The target was the thioredoxin-dependent peroxiredoxin from Ignavibacterium.

Target sequence: MKVGDIAPDFTILNQQGEEFNLYKNLNRNVLLIFYPKDNTLVCSNQLRDYQLNIEKFNQLDVQLVAINIADKETHKNFCDNIDINFPVLSDVDKKVSEQYSALNLFGQNKRMIVLIGKDKKIKLIRKMFSITYITSDELVKEIISLPLN

Starting minibinder sequence: NSLTPEERAILIGDLMDIRAEYRSALATGDPEKADENDPEEMEAEADALLSPAQRRALAPLFEEQRRLYRAVQRLKAQQ

This is the structural model for those sequences.
């Protein structure tokens, strides 16, 4: 999977048990945020930073969508604990993570972001070490440099 | 800066996963299975996290990743 490829479509549940379909949400650009595990310090800091700066992403017409293999109850507790209001999707059968090459060889999620344009094409892929994350400020700067519109 | 033993183990695990992807891509002739991140960018990120001693200890792994990355890039160019 590389920049310029068509992003695979999917439908899975958010933390409220509601369906999220990727292609139906591409009236905006979508930032998929794959992360290893709920309730860890790095994942909490990453998602909290993105939530606190969500208006910067909204100004770029970018919807934040996080995803990993945990179930919706685990995600709901996590989102309530750190006050996350954007969708956090439950990929319990690992199919979406496999399609996006977001699993390691042990079947655990990598820390990875994928920006998907309104044209369904992948615009950005950033893979990160599990012990760090790209800040919202750095990410916004990188997205501004892209030919999104 | 320096990593705790737990943080170092996680970083080493991430590096081993990337290496395994490169080796798999070369063994199967399928370069699309390999991590496409530039190893210079990955090393710069790691250097910000590592002490000089930790960086020296991991240097052989970083050197192997560069070699494997170049081999995967050559495989892509042949297709």
């Amino acid at each position: 999977m590389k920049v310029g490829d068509i992003a695979p479509d999917f439908t899975i549940l958010n933390q409220q048990g509601e369906e999220f379909n990727l292609y139906k949400n591409l009236n905006r650009n979508v930032l998929l945020i794959f992360y290893p595990k709920d309730n860890t310090l790095v994942c909490s800091n990453q998602l909290r930073d993105y939530q606190l700066n969500i208006e910067k992403f909204n100004q770029l017409d970018v919807q934040l969508v996080a995803i990993n293999i945990a179930d919706k109850e685990t995600h709901k507790n996590f989102c309530d604990n750190i006050d996350i209001n954007f969708p956090v999707l439950s990929d319990v059968d690992k199919k979406v993570s496999e399609q996006y090459s977001a699993l390691n060889l042990f079947g655990q999620n990598k820390r990875m972001i994928v920006l998907i344009g309104k044209d369904k094409k992948i615009k950005l892929i950033r893979k990160m070490f599990s012990i760090t994350y790209i800040t919202s400020d750095e990410l916004v700067k990188e997205i501004i440099s892209l030919p999104l519109n | 800066n320096s990593l705790t033993p737990e943080e170092r183990a996680i970083l080493i695990g991430d590096l081993m996963d990337i290496r395994a992807e490169y080796r798999s891509a070369l063994a199967t002739g399928d370069p699309e299975k390999a991590d496409e991140n530039d190893p210079e960018e990955m090393e710069a990120e790691a250097d910000a996290l590592l002490s000089p001693a930790q960086r020296r200890a991991l240097a052989p792994l970083f050197e192997e990743q560069r070699r494997l990355y170049r081999a995967v890039q050559r495989l892509k160019a042949q297709q």

All structures and binding outcomes described here were computational predictions, and none was measured experimentally.

The first mutant changed leucine 11 to tyrosine in the binder's first helix, and predicted affinity was lower than for the starting design. Leu11 had rested against the target's Phe129 and Ile131, whereas the mutant could not be placed reliably on the target. A larger ring ending in a hydroxyl may have fitted poorly between these nonpolar side chains.

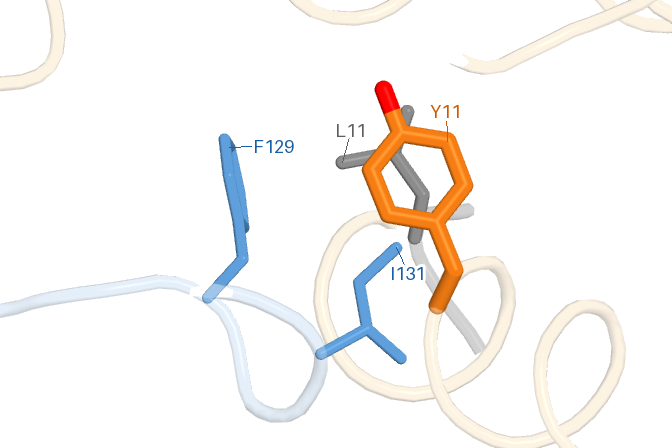
Leucine 11 to tyrosine beside target Phe129 and Ile131, with the old side chain in gray, the new one in orange and target residues in blue. Throughout, dashed lines are the polar contacts of just the one model drawn; the text follows the consensus of the predictions, so the two can differ.

Changing aspartate 14 to isoleucine, aspartate 35 to tryptophan and leucine 49 to tyrosine together was expected to hurt binding. In the first helix, Asp14 had hydrogen-bonded to the side chain and backbone of target Ser130, which an isoleucine side chain cannot do. The loop residue Asp35 had formed a salt bridge with target Lys127, and Leu49 in the second helix had touched Ile131. The mutant's position was uncertain, and any of the three substitutions could have been responsible.

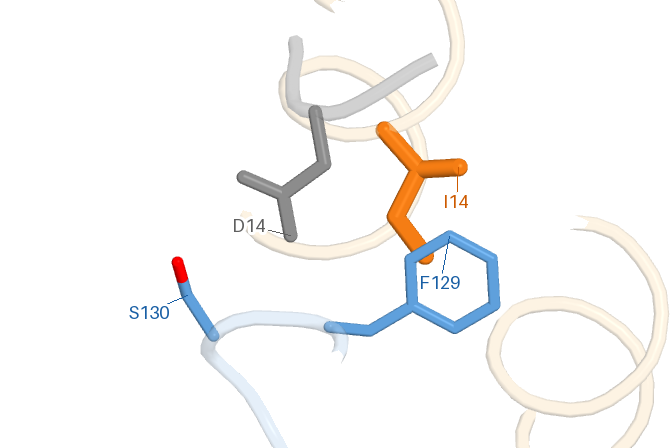
Aspartate 14 to isoleucine near target Phe129 and Ser130, with the mutant overlaid on the earlier design's pose.

With leucine 15 to lysine, aspartate 17 to histidine and alanine 46 to glutamate, the modelled interface deteriorated. Leu15 and Ala46 had contacted the target's Phe129 from the first and second helices, while Asp17, in the first, had hydrogen-bonded to Asn104. No dependable arrangement emerged. Crowding a nonpolar ring with charges was a plausible cost, although the histidine may also have contributed.

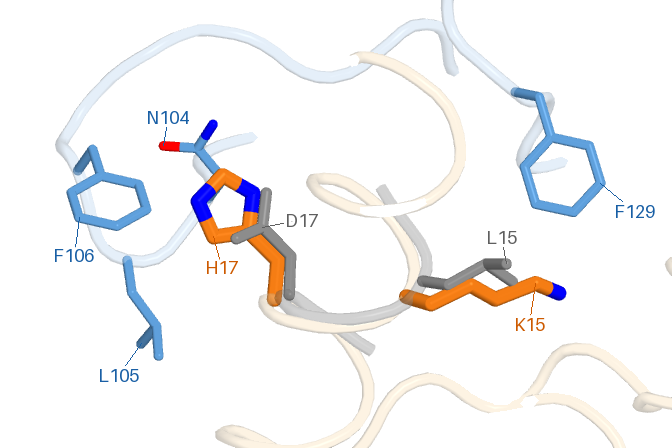
Aspartate 17 to histidine and leucine 15 to lysine, overlaid on the earlier pose, with target Asn104, Leu105, Phe106 and Phe129.

Methionine 42 to glutamate, in the second helix, left predicted affinity about the same. Glu42 lay against the target's Phe129 as methionine had, although the binder's Glu45 lost contact with that ring. The position apparently tolerated a charge on a long side chain, and the starting design was retained.

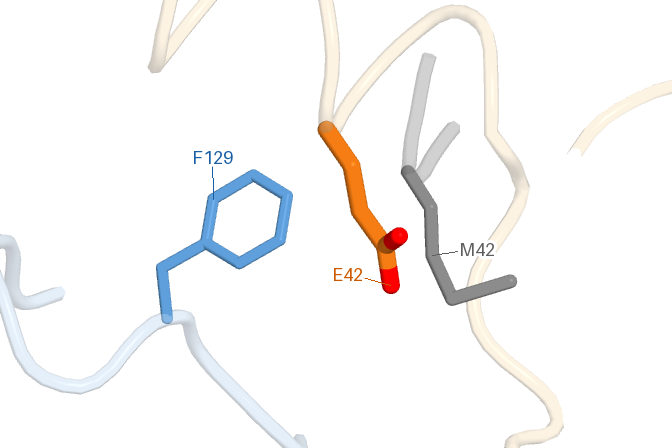
Methionine 42 to glutamate beside target Phe129.

Aspartate 14 to glutamate was predicted to make little difference and was not kept. The longer acid preserved the hydrogen bonds to target Ser130 and the contact with Phe129, while the binder's Asp17 lost its hydrogen bond to Asn104. This suggested that a carboxylate of either length could serve Ser130.

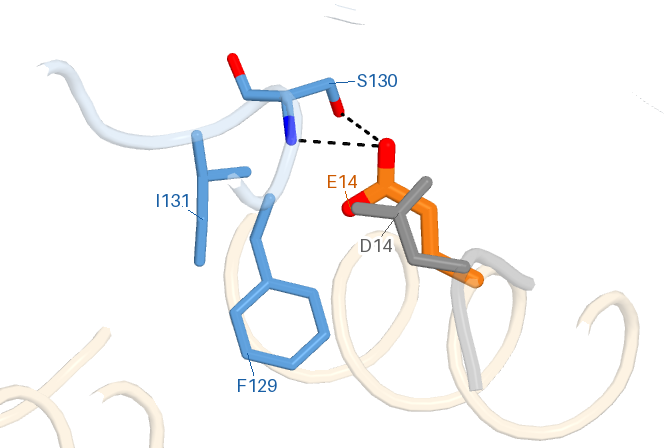
Aspartate 14 to glutamate with target Phe129, Ser130 and Ile131.

Leucine 11 to tryptophan, combined with aspartate 17 to tyrosine, was predicted to diminish binding. Large rings replaced the side chains that had met the target's Phe129, Ile131 and Asn104, and the complex could not be modelled with confidence. The result agreed with limited room at position 11, but did not separate the two substitutions.

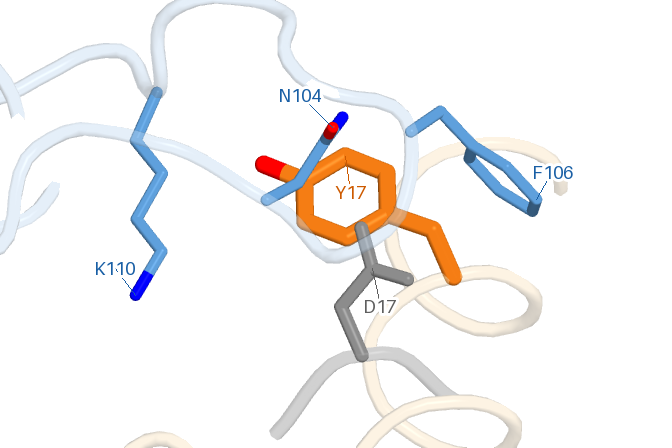
Aspartate 17 to tyrosine near target Asn104, Phe106 and Lys110.

The modelled interaction became weaker with leucine 15 to lysine, glutamate 32 to proline and aspartate 35 to glutamate. The binder's Leu15 had contacted Phe129 and its Asp35 had paired with Lys127, whereas Glu32, in the loop, had no consistent partner. The mutant's placement was unresolved. Glutamate conserved the charge at position 35, so suspicion fell more on the lysine near Phe129 or on proline restricting the loop.

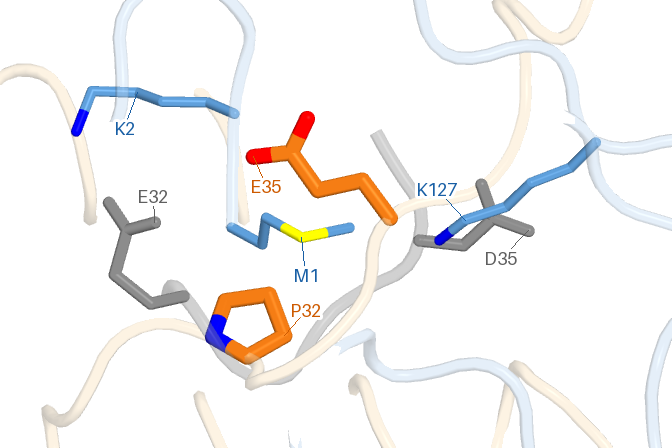
Aspartate 35 to glutamate and glutamate 32 to proline, overlaid on the earlier pose, with target Met1, Lys2 and Lys127.

Pairing glutamate 7 to aspartate with alanine 46 to glutamate lowered predicted affinity. Glu7, in the first helix, had only grazed the target's Ile131, while Ala46 had sat against Phe129. Although no reliable structure was obtained, exchanging a methyl group for a larger, charged one beside that ring seemed the likelier cause.

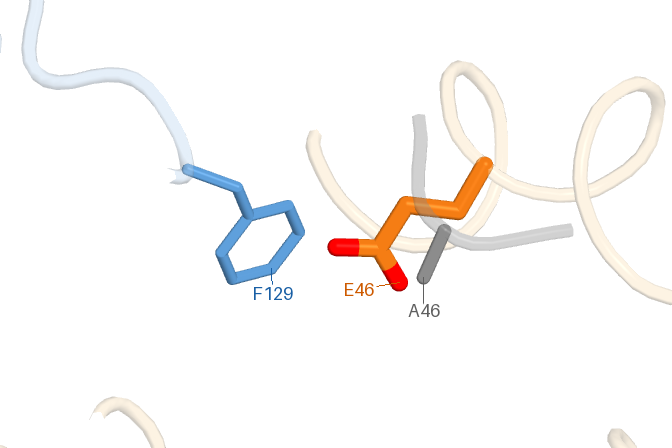
Alanine 46 to glutamate beside target Phe129, overlaid on the earlier pose.

Glutamate 7 to arginine was expected neither to help nor to hurt. The binder's Glu7 had only a marginal contact with Ile131, which may explain why reversing its charge mattered little, though the mutant's placement was uncertain. The starting design remained the best design so far.

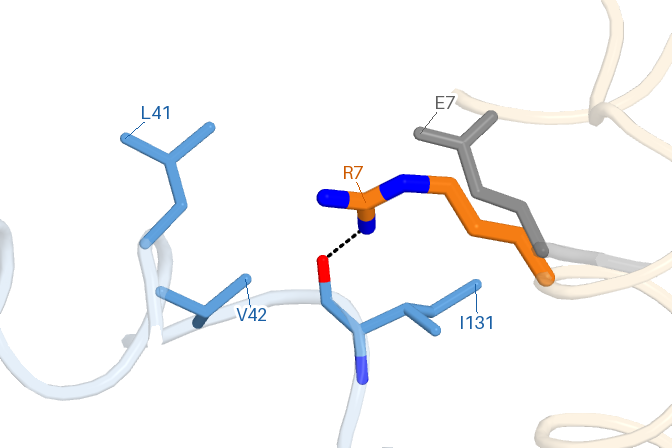
Glutamate 7 to arginine with target Leu41, Val42 and Ile131.

Methionine 42 to lysine was predicted to boost binding greatly. Lys42 still lay against the target's Phe129, and the binder's Ile18 and Phe62 now reached that ring, while Glu45 left it. Binder Asp17 traded its hydrogen bond to Asn104 for one to the backbone of Leu105. Lysine may have combined a useful hydrocarbon stem with a tip that settled the interface better than methionine or glutamate, although its own contacts did not explain so large a gain. This mutant became the best design so far.

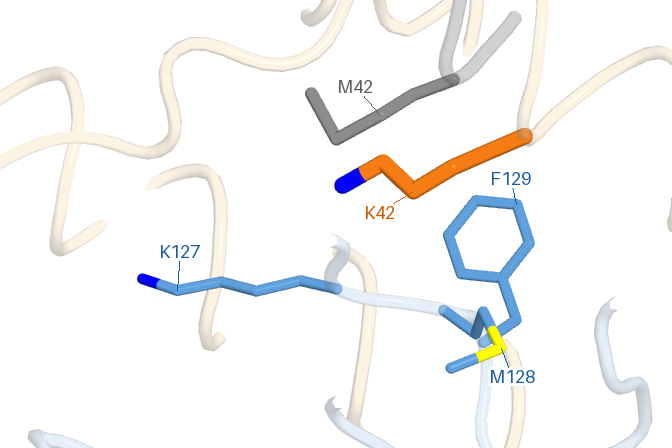
Methionine 42 to lysine with target Lys127, Met128 and Phe129.

On that background, aspartate 17 to tyrosine, asparagine 37 to glutamate and alanine 46 to glutamate made the modelled interaction much weaker. Asp17 had bonded to the target's Leu105 backbone and formed a salt bridge with Lys110. The loop residue Asn37 had hydrogen-bonded to the backbone of target Ile125 and Lys127, and Ala46 had touched Phe129. The mutant had no well-defined position, perhaps because several separate anchors were disturbed at once.

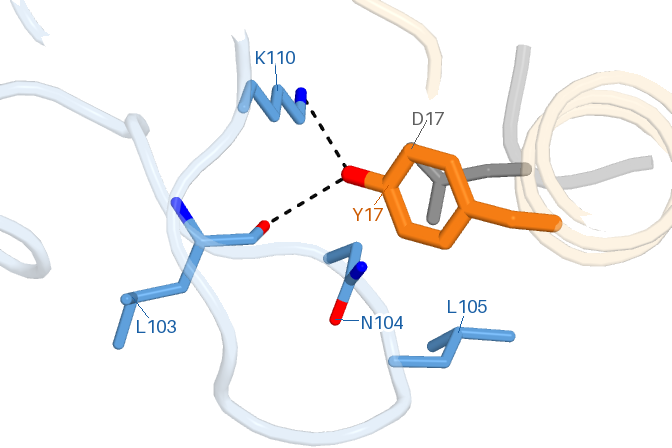
Aspartate 17 to tyrosine with target Leu103, Asn104, Leu105 and Lys110.

Predicted affinity was much lower with leucine 11 to methionine, aspartate 14 to glutamate and glutamate 32 to histidine. Met11 kept the target's Phe129 but lost Ile131, and His32 gave up the salt bridge that Glu32 by then made with target Lys2. The binder shifted, bringing its Glu21 against Leu105 and Glu45 against Met128 and the Phe129 backbone, but losing the Asp17 bond to Leu105 and the Ile18 and Phe62 contacts with Phe129. Glu14 still bonded to Ser130 and had been neutral alone earlier, making the other substitutions the likelier causes.

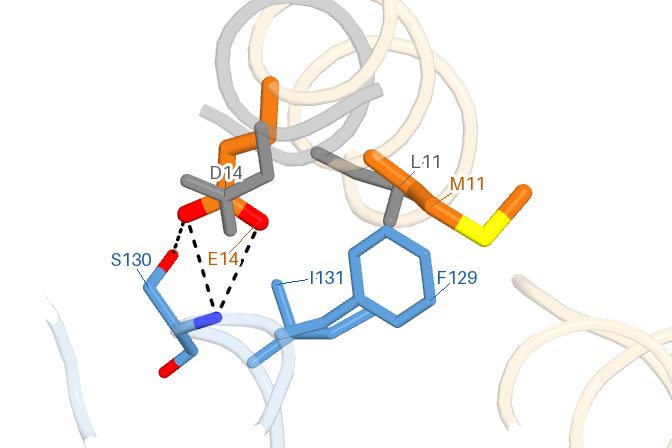
Aspartate 14 to glutamate and leucine 11 to methionine with target Phe129, Ser130 and Ile131.

Aspartate 17 to tyrosine and asparagine 37 to glutamate, this time with Ala46 intact, were expected to hurt binding severely. Tyr17 leaned on the target's Phe106 in place of the polar links to Leu105 and Lys110. Glu37 kept a hydrogen bond to the Lys127 backbone but lost the one to Ile125, consistent with a carboxylate's inability to donate hydrogen bonds as an amide does. The new aromatic contact apparently did not repay these losses.

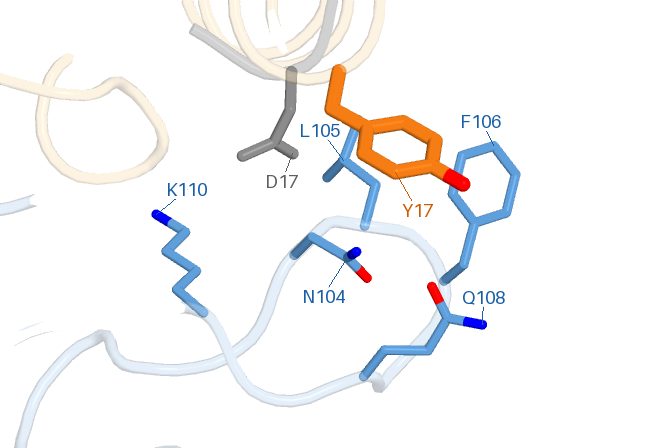
Aspartate 17 to tyrosine with target Asn104, Leu105, Phe106, Gln108 and Lys110.

The modelled interface deteriorated sharply with glutamate 32 to alanine and lysine 42 to glutamate, and the binder's placement became doubtful. Alanine could not maintain the salt bridge to target Lys2. Glutamate beside Phe129 had earlier only matched methionine, so giving up Lys42 probably explained much of the decline.

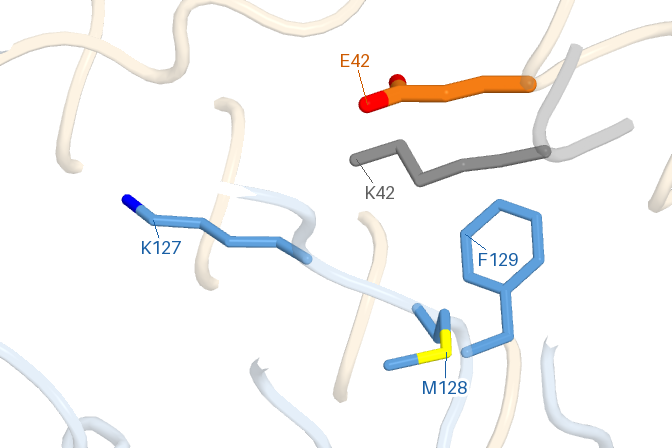
Lysine 42 to glutamate with target Lys127, Met128 and Phe129.

Leucine 3 to alanine, aspartate 14 to asparagine and alanine 20 to valine were together predicted to diminish binding greatly. Leu3, in the N-terminal loop, had covered target Ile131, Asp14 had bonded to Ser130, and Ala20, in the first helix, had brushed Leu105. Without a trustworthy structure, lost nonpolar contact, weaker hydrogen bonding by a neutral amide and crowding by valine all remained possible.

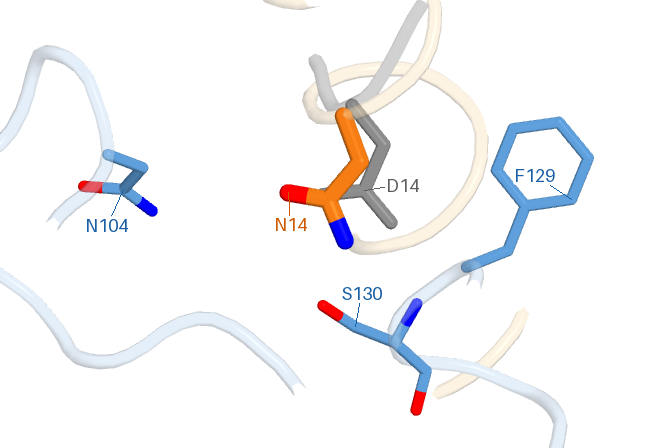
Aspartate 14 to asparagine, overlaid on the earlier pose, with target Asn104, Phe129 and Ser130.

With glycine 13 to leucine and glutamate 32 to aspartate, the modelled interaction became stronger. Gly13, in the first helix, had no lasting partner, whereas Leu13 reached the target's Phe106, and Asp32 preserved the salt bridge with Lys2. The binder's Ala20 also settled against Leu105, and its Asn37 gained a hydrogen bond to Arg126. Leucine may have added nonpolar contact and steadied the helix, but neither substitution was tested alone. Both were carried forward.

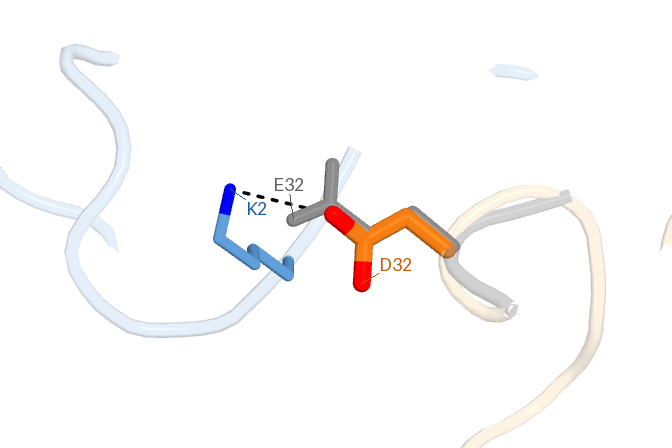
Glutamate 32 to aspartate beside target Lys2.

Predicted affinity was higher with leucine 3 to valine, arginine 23 to leucine and glutamate 36 to asparagine. The loop residue Glu36 had only skimmed the target's Lys2 and Val3, but Asn36 hydrogen-bonded to the Met1 backbone and lay against Ile125 and Lys127. The binder's Asp35 gained hydrogen bonds to Met1 and Lys127, and Lys42 bonded to the Lys127 backbone. Binder Val3 only grazed Ile131, position 23 in the first helix still had no steady partner, and Leu11, Asp17 and Ile18 lost contacts with Ile131, Leu105 and Phe129, respectively. The better-anchored loop was the likeliest source of the gain, though this was not isolated. All three substitutions entered the best design so far.

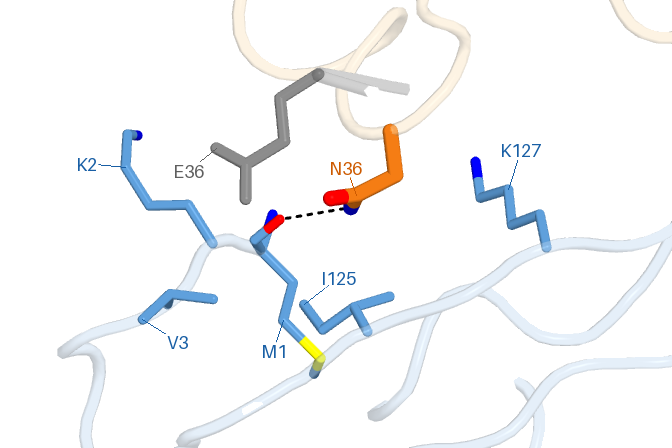
Glutamate 36 to asparagine with target Met1, Lys2, Val3, Ile125 and Lys127.

Changing the binder's valine 3 to glutamine made predicted affinity much lower. Valine's light touch on target Ile131 disappeared. A nonpolar side chain may have been needed there, although so small a contact did not account for the size of the loss.

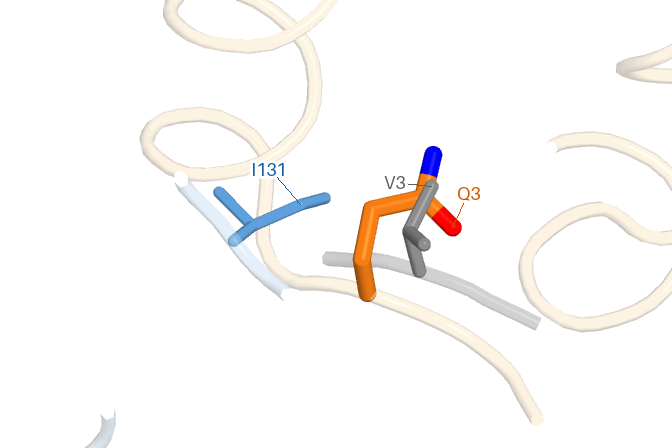
Valine 3 to glutamine near target Ile131.

The best design overall therefore carried Val3, Leu13, Leu23, Asp32, Asn36 and Lys42. Its interface was modelled with confidence, and it was predicted to bind far better than the starting design.

Final sequence: NSVTPEERAILILDLMDIRAEYLSALATGDPDKADNNDPEEKEAEADALLSPAQRRALAPLFEEQRRLYRAVQRLKAQQ

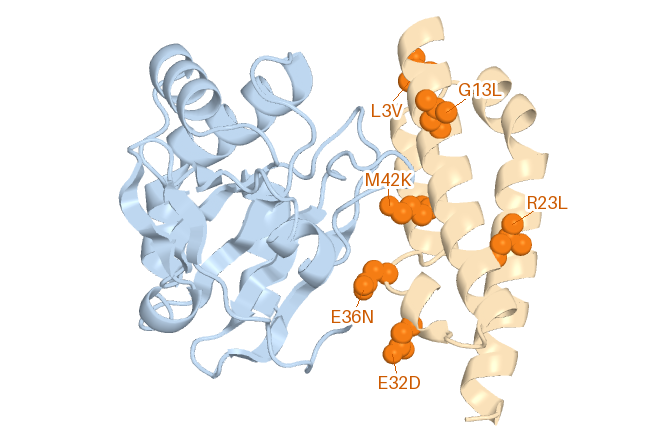
The final complex, with the target in pale blue, the binder in pale orange and side chains that differ from the start as orange spheres.

The predictions favored a binder that surrounded the target's Phe129 and Ile131 with aliphatic side chains, as Ile10, Leu11, Leu15 and Leu49 did, and that retained a nonpolar residue at position 3. The clearest single gain came from lysine at position 42, which in the final model met both the Phe129 ring and the Lys127 backbone. Around this patch, the favored design presented acids at position 14 for Ser130, at 17 for Lys110 and the Leu105 backbone, at 21 for Lys110 and Lys127, and at 32 and 35 for Lys2, with an amide at 36 for the Met1 backbone. The predictions disfavored tyrosine at position 11 and glutamine at position 3. Less certainly, because these were tested only in combination, they also argued against charges at 15 or 46, glutamate at 37, and removal of the acids at 14, 17 and 32.